Researcher: The surface this nanobody covers belongs to an N-acetyltransferase from a Trueperaceae bacterium, and consists mostly of strands and their neighbouring loops.

The target is: MSRASSSSEPEVKHNPAQQRFEIVLEEGTAVLVYMKVGDTLIFHHTEVPEALEGKGLASLLAKTGLDFVRENHITAGALCPFVKGYVEKHPEYQDLIKLRH

The starting nanobody is: QVQLQESGGGLVQAGSSLRLACAATGSLDSVDAEGWYRQAPGKQRGMVAIISSGGGTYYADSVKGRFTISRDNAKNTVYLQMNSLKPEDTATYYCHANLIDRGRRTVTLYNYWGQGTQVTVSS

Predicted starting complex, target first:
């Protein structure tokens, strides 16, 4: 029997039909958006509603998206500034990034 | 609503240049990323070049150094300058735009595609 961790950390859902990872809360929805190009997810937009800022939601989205890329043995592109910065601070994800130039 | 119209395709000799244009109409102040994709018969649609609203660009390895994506905000038009064309560049080229519409509590993402323009490169 598996059970979600007892944590106040919100759940990240993967919405493949909308090509995004999302956290849906009463105050709004935070998103990490990608374009799937072959075997690469190109992360191009991160947005956290103002009411939800300062809660680490963008970092949680980036971690979840990059962990998904690793678990599925595919690669990532870091086009958006937030994911670029996240990978710079978390070098364990740099092997997943297919950077151009 | 946004509509994308490609132009500039045609039949050219190898080594020639073409410039594709993608004119956008509608409400464009929420554009997040735009790009060019191509599809040859029997192949999946593949990315050629992407330009973000912040000006960052990303190119497929096969076109790097030969193709340049650029944007004219005054004309709401994205261009693909294609130099040193090769027969393997033959494909239908599609313009793509990703737009973000922000509501009070939600973010809605829209993907828009053009109808495609044919580029044929003969040897």
């Amino acid at each position: 029997m598996s059970r979600a961790s007892s944590s106040s950390e919100p759940e990240v859902k993967h919405n493949p039909a909308q090509q995004r990872f999302e956290i849906v809360l009463e105050e709004g929805t935070a998103v990490l958006v990608y374009m799937k190009v072959g075997d690469t997810l190109i992360f191009h937009h991160t947005e956290v509603p103002e009411a939800l800022e300062g809660k680490g939601l963008a970092s949680l989205l980036a971690k979840t998206g990059l962990d998904f890329v690793r678990e599925n043995h595919i690669t990532a592109g870091a086009l958006c500034p937030f994911v670029k910065g996240y990978v710079e601070k978390h070098p364990e994800y740099q092997d997943l990034i297919k950077l151009r130039h | 609503q946004v509509q994308l119209q490609e132009s500039g395709g045609g039949l050219v000799q190898a080594g020639s240049s073409l410039r594709l244009a993608c004119a956008a109409t509608g409400s464009l102040d929420s554009v997040d990323a735009e790009g060019w994709y191509r599809q040859a018969p029997g192949k999946q649609r593949g990315m050629v070049a992407i330009i973000s609203s912040g000006g960052g660009t990303y190119y497929a390895d096969s076109v790097k150094g030969r193709f340049t994506i650029s944007r004219d905000n005054a004309k709401n038009t994205v261009y693909l300058q294609m130099n040193s064309l090769k027969p393997e560049d033959t494909a239908t080229y599609y313009c793509h735009a990703n737009l973000i519409d922000r509501g009070r509590r939600t973010v809605t993402l829209y993907n828009y595609w053009g109808q495609g323009t044919q580029v044929t490169v003969s040897s």

How do they meet?

Modeller: The binder's CDR2 lies against the target's Met35, Ile42 and Leu79, CDR1 reaches His44 and His45, and CDR3 extends over Arg20, Thr29 and Glu47. Numbering is sequential along each chain, with no antibody scheme. All structures and effects on binding here are computed, not measured.

Researcher: What happens to the binder with Asp32 to Gln, Ile50 to Tyr, Tyr58 to His and Asn111 to Gly?

Modeller: The variant is predicted to weaken binding, and it has no reliable pose. In the starting design, Asp32 hydrogen-bonds to the target's His44 and His45, Ile50 rests on Met35, and Tyr58 lies against Ile42 and Arg100. Any of these losses could matter.

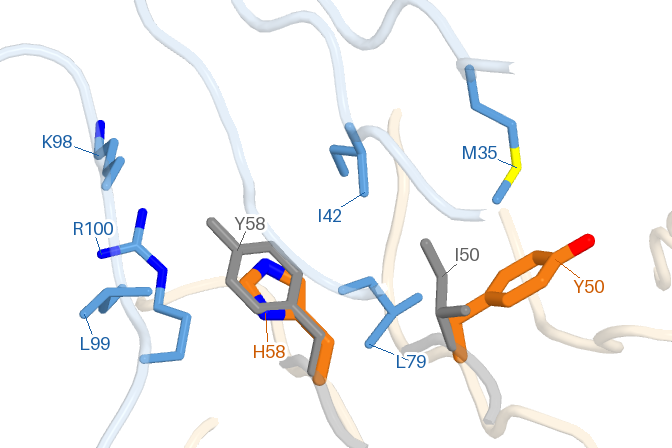
Tyr58 to His and Ile50 to Tyr, overlaid on the earlier pose near target Met35, Ile42 and Arg100, with old side chains gray, new ones orange and target residues blue. Here and below, any dashes link polar atoms that lie close in one sampled model; the description keeps to bonds found in a majority of the models.

Researcher: And Asp32 to Glu, Ile50 to Thr, Ser52 to Gly and Arg105 to Lys?

Modeller: This also scores below the starting design, with no dependable placement. Glu keeps Asp's charge but reaches farther, while Thr and Gly offer less surface to the target's Met35 and Leu79. The individual effects cannot be separated.

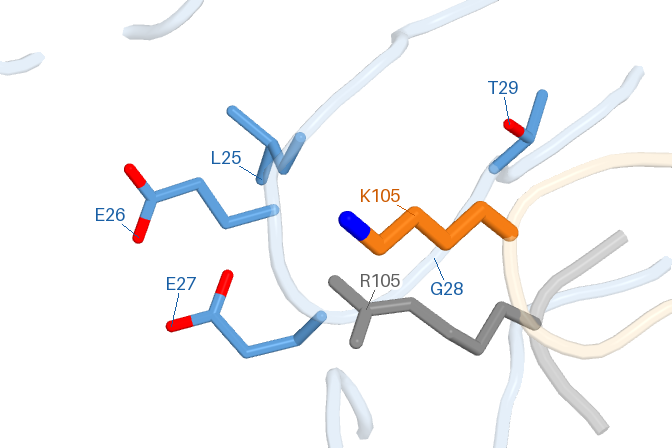
Arg105 to Lys, overlaid on the earlier pose beside target Glu26 and Thr29.

Researcher: What about Tyr58 to Phe alone, in CDR2?

Modeller: Predicted binding is about unchanged, so Tyr stays. Phe cannot make Tyr's hydrogen bond to the backbone of the target's Lys98, but it packs against that residue and still meets Ile42. The hydroxyl seems dispensable in this arrangement.

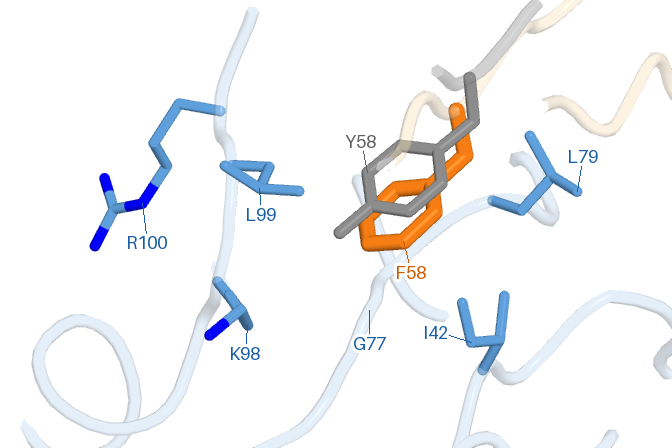
Tyr58 to Phe near target Ile42, Lys98 and Arg100.

Researcher: What does Ser52 to Met do, in the same loop?

Modeller: It is predicted to strengthen binding, and this variant becomes the working design. Ser sat against the target's Leu79, whereas Met only grazes Leu79 and His44. The gain may come from the framework, where the binder's Tyr37, Gln44 and Met47 now meet the target's Met35, Gly38 and Leu99, respectively. Some contacts go, including Tyr58's bond to the target's Lys98.

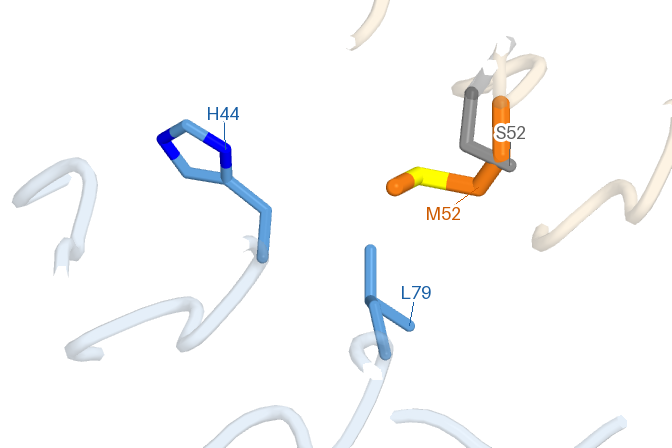
Ser52 to Met beside target His44 and Leu79.

Researcher: With Met52 in place, how does Tyr58 to Phe fare?

Modeller: Here it is expected to reduce affinity. Tyr58 now lies against the target's Leu79 and His101 and hydrogen-bonds to Lys84, while Phe finds no lasting contact. The hydroxyl may help seat the ring in this particular setting.

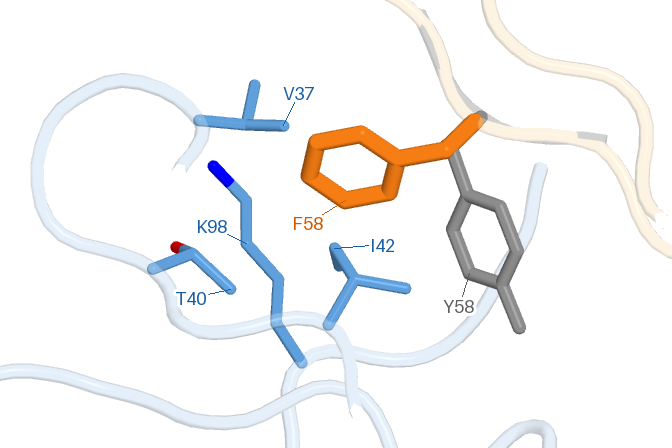
Tyr58 to Phe, with the old binder overlaid on the new pose, near target Val37, Ile42 and Lys98.

Researcher: Suppose Tyr58 to Phe comes with Leu28 to Thr, Arg105 to Gly and Asn111 to Asp?

Modeller: That scores far below the working design, and no trustworthy pose emerges. Besides Tyr58's hydroxyl, it removes the side chain of Arg105, a CDR3 residue that hydrogen-bonds to the backbone of the target's Glu26 and Thr29. Leu28 and Asn111 had little or no contact, but their substitutions cannot be cleared of blame.

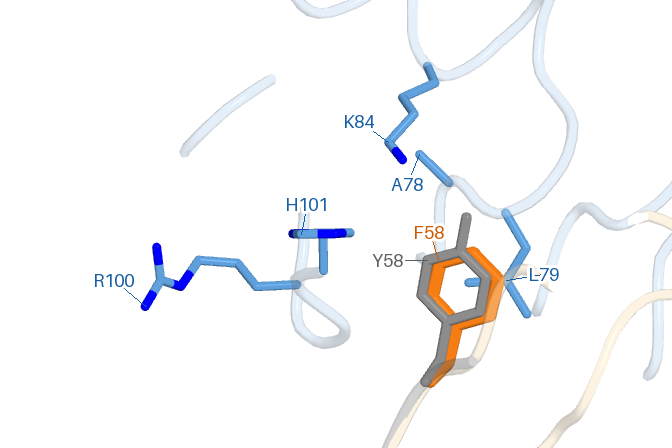
Tyr58 to Phe, overlaid on the earlier pose near target Leu79, Lys84 and His101.

Researcher: And Tyr58 to Asp?

Modeller: Binding is predicted to weaken sharply, leaving the binder's position uncertain. Asp might seem a match for the target's Lys84, but it is short and charged, and probably cannot replace a ring lying against Leu79 and His101.

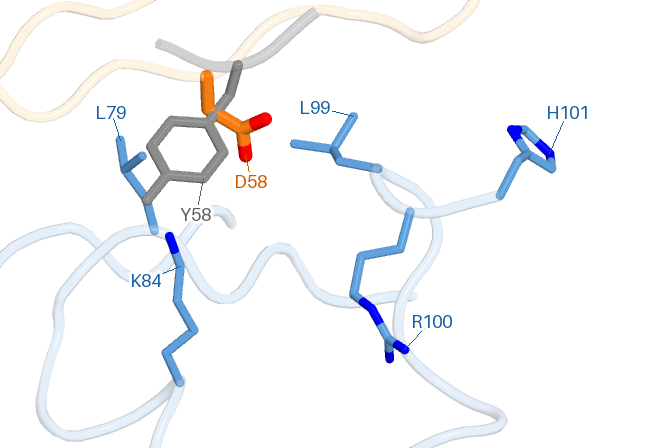
Tyr58 to Asp near target Leu79, Lys84 and His101.

Researcher: In CDR1, what follows from Asp32 to Tyr?

Modeller: A large drop in affinity is expected, again without a reliable pose. Asp's compact carboxylate hydrogen-bonds to the target's His44 and His45. A bulky ring likely cannot reproduce that geometry.

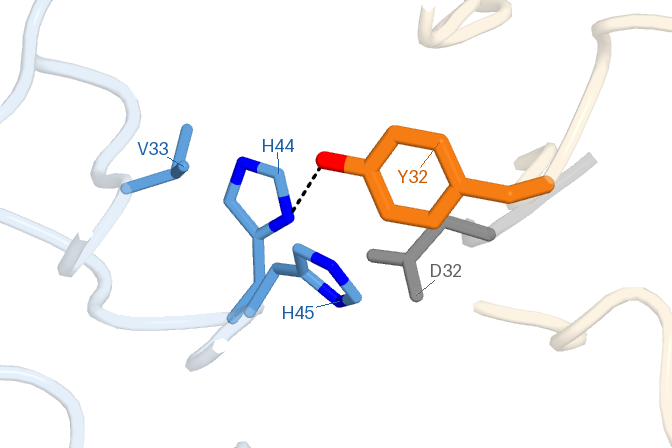
Asp32 to Tyr beside target Val33, His44 and His45.

Researcher: How about Thr106 to Asp, in CDR3?

Modeller: This is expected to enhance affinity, and it joins the working design. Thr only brushed the target's Arg20 and Thr29. Asp forms a salt bridge with Arg20 and packs against Thr29, so pairing opposite charges is the likely benefit. The binder's neighbouring Arg105 also settles onto the target's Gly28.

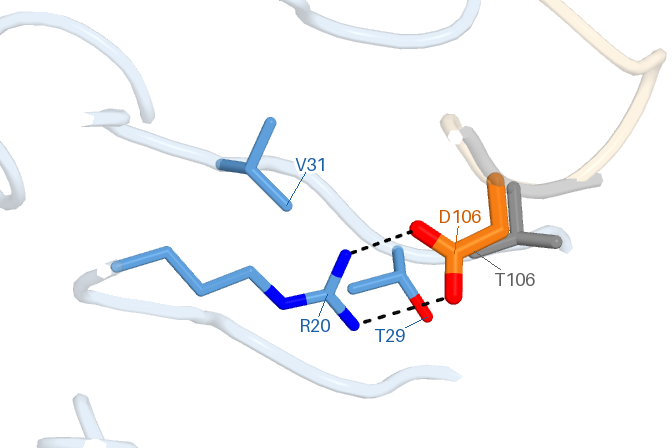
Thr106 to Asp beside target Arg20 and Thr29.

Researcher: What of Gly56 to Ser, Tyr58 to Phe, Ile100 to Val and Leu109 to Thr together?

Modeller: The variant scores far above the working design, and all four substitutions are carried forward. Ser56 lightly touches the target's His101, where Gly had no steady contact. Phe58 keeps Leu79 and His101 and adds packing against Lys84. The smaller Val100 and Thr109 retain the target's His45 and Val33, respectively.

Tyr58 had already lost its bond to Lys84 in the preceding design, which may make the hydroxyl easier to spare. Still, these modest changes do not explain so large a gain, and no single substitution can take the credit.

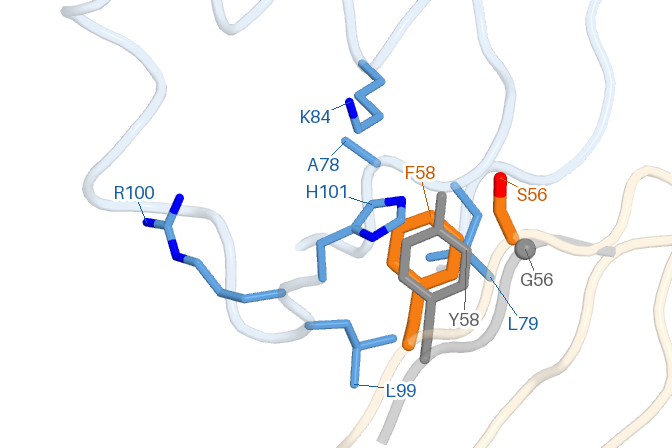
Tyr58 to Phe and Gly56 to Ser near target Leu79, Lys84 and His101.

Researcher: What if Phe58 goes to Leu?

Modeller: That is predicted to weaken binding greatly. Leu keeps the target's Leu79 and His101 but trades Lys84 for Leu99 and Arg100, and the binder's Asp61 gains a salt bridge with that arginine. The contacts alone do not account for the drop, though a flat ring may fit here better than a branched chain.

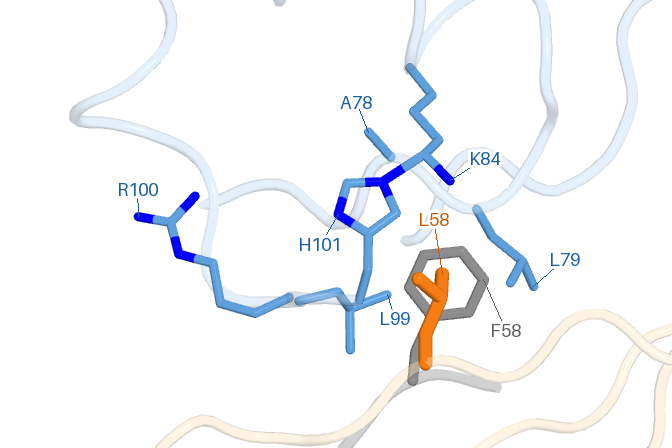
Phe58 to Leu among target Leu79, Lys84, Leu99 and His101.

Researcher: And Ser56 to Tyr, Asn98 to His, Val100 to Ile and Asn111 to Lys?

Modeller: Affinity is expected to fall steeply. The binder shifts, with Tyr56 reaching the target's Leu79 and His98 meeting Met35 in place of Asn's hydrogen bond to His44. The binder's Ile100 stays on the target's His45, and Lys111 makes only glancing contact. Framework Tyr37 and Gln44 lose their hold on the target's Met35, Val37 and Gly38, which may contribute.

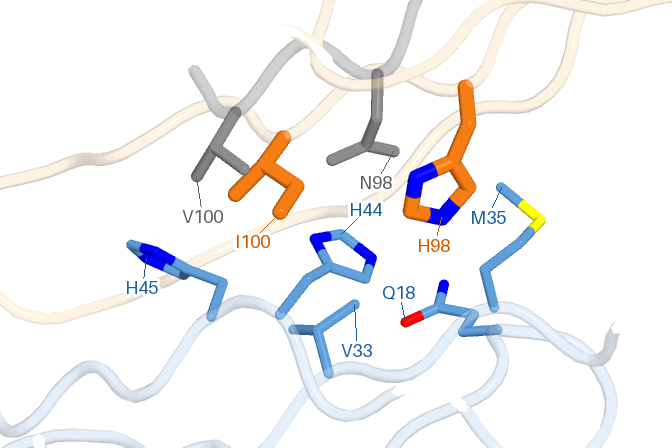
Val100 to Ile and Asn98 to His near target Met35, His44 and His45.

Researcher: How do Val31 to Ile, Asp32 to Ser, Met52 to Ser and Ser56 to Gly compare?

Modeller: Together they score far below the working design. Ser32 hydrogen-bonds to the target's His44 but only packs against His45, and Ser52 keeps Leu79 while losing His44. The binder's positions 31 and 56 contribute little contact either way. The pose moves and the same framework contacts disappear, consistent with Met52 supporting them, although it is not isolated here.

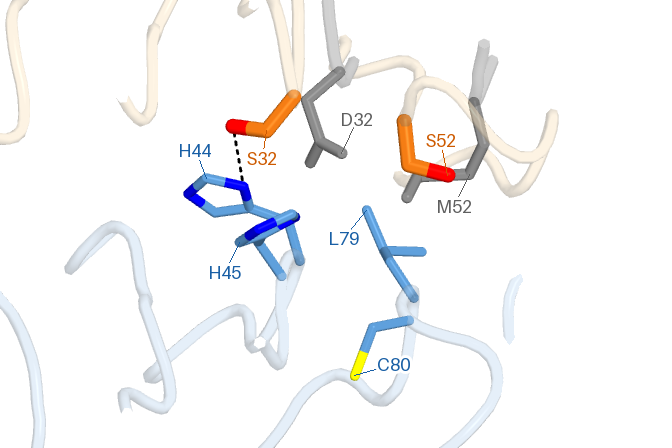
Asp32 to Ser and Met52 to Ser near target His44, His45 and Leu79.

Researcher: What about Met52 to Tyr by itself?

Modeller: Predicted binding is much weaker. Met by now packs against the target's His44 and Leu79, while Tyr only skims them and Cys80. A flexible chain probably settles into this space more readily than a rigid ring.

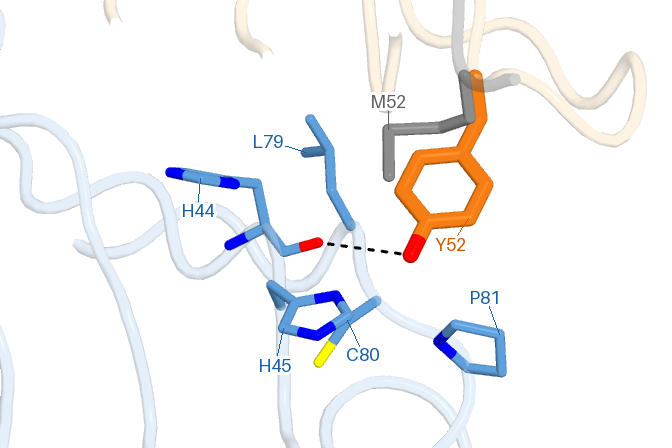
Met52 to Tyr beside target His44, Leu79 and Cys80.

Researcher: And Arg105 to Gly alone?

Modeller: It is expected to reduce affinity. Arg lies along the target's Glu27 and Gly28, hydrogen-bonds to Glu26's backbone and pairs backbone to backbone with Thr29. Gly holds none of these, and the binder's Asp106 slips off Thr29 too. Losing even the backbone pairing suggests that glycine loosens the loop.

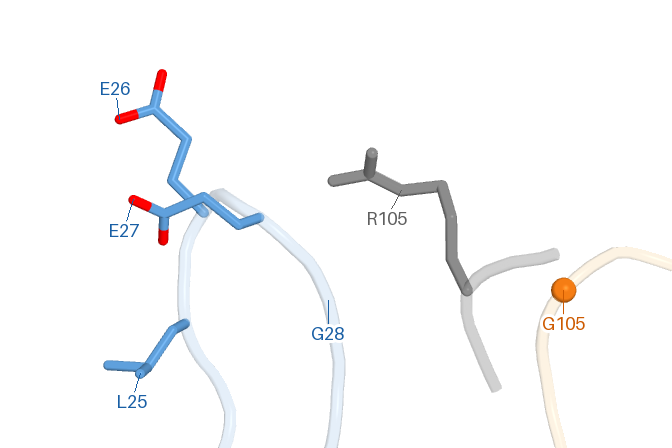
Arg105 to Gly beside target Glu26, Glu27 and Gly28.

Researcher: What comes of Asp32 to Asn, Met52 to Ser, Phe58 to Tyr and Asp106 to Ile?

Modeller: The combination is predicted to weaken binding. Asn32 bonds only to the backbone of the target's His44, Ser52 has no stable contact, and Tyr58 trades Lys84 for Leu99 and Arg100. Ile106 cannot form the salt bridge with the target's Arg20. With several contacts altered at once, the cost cannot be apportioned.

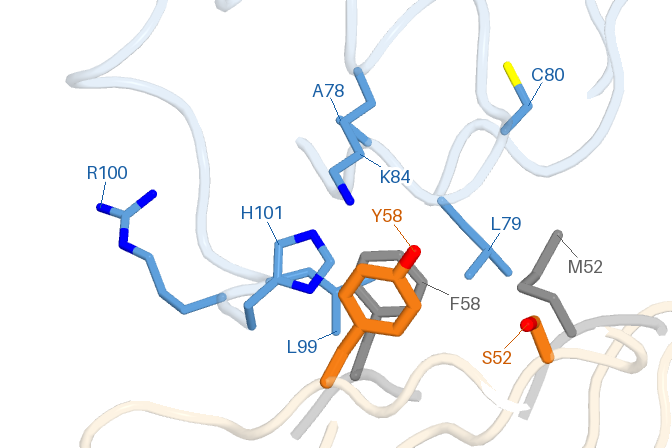
Phe58 to Tyr and Met52 to Ser near target Leu79, Lys84 and Arg100.

Researcher: How does Arg102 to Lys fare, in CDR3?

Modeller: It scores level with the working design, so Arg remains. Both side chains pack against the target's Glu47 and form a salt bridge with it, suggesting that either long, positive residue will serve.

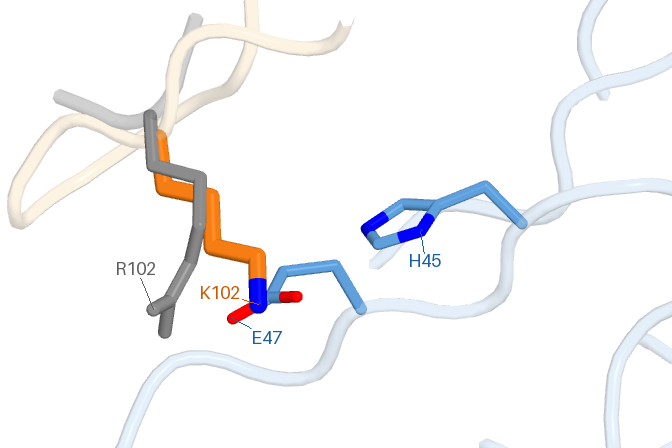
Arg102 to Lys beside target His45 and Glu47.

Researcher: And Asn98 to Leu?

Modeller: Lower affinity is expected. Leu still packs against the target's His44 but lacks the amide that hydrogen-bonded to it. The binder's Asp32 also loses its bond to His44, and Asp106 its contact with Thr29. Asn may therefore help organize the polar contacts around that histidine.

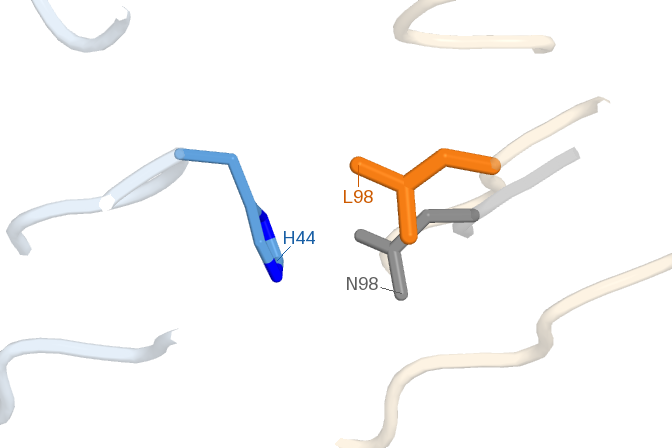
Asn98 to Leu beside target His44.

Researcher: Which design comes out best overall?

Modeller: The one carrying Ser52 to Met, Gly56 to Ser, Tyr58 to Phe, Ile100 to Val, Thr106 to Asp and Leu109 to Thr. It scores far above the starting design, and its interface is predicted with confidence.

Its sequence is: QVQLQESGGGLVQAGSSLRLACAATGSLDSVDAEGWYRQAPGKQRGMVAIIMSGGSTFYADSVKGRFTISRDNAKNTVYLQMNSLKPEDTATYYCHANLVDRGRRDVTTYNYWGQGTQVTVSS

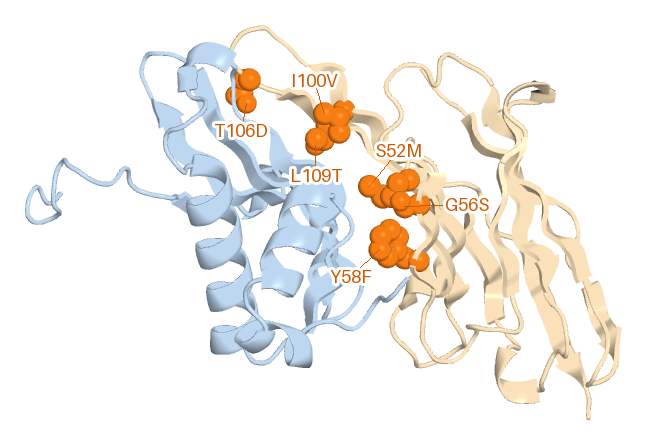
The whole final complex, with the target pale blue, the binder pale orange and side chains that differ from the start as orange spheres.

Researcher: What does this target want from a binder?

Modeller: The predictions favor compact polar partners for the target's His44 and His45, supplied by the binder's Asp32 and Asn98. Around the target's Leu79 they favor a flexible Met at binder position 52 and an aromatic ring at 58, where the choice between Phe and Tyr depends on the surrounding design. The binder's framework Tyr37, Met47 and Trp113 cover the hydrophobic patch of Met35, Val37, Ile42 and Leu99.

In CDR3 they favor complementary charges, with Asp106 facing the target's Arg20 and Arg or Lys at 102 facing Glu47, along with Arg105 lying against the target's Glu26 to Thr29 stretch. The binder substitutions to avoid, by these predictions, are Tyr at 32 or 52, Asp or Leu at 58, Leu at 98 and Gly at 105.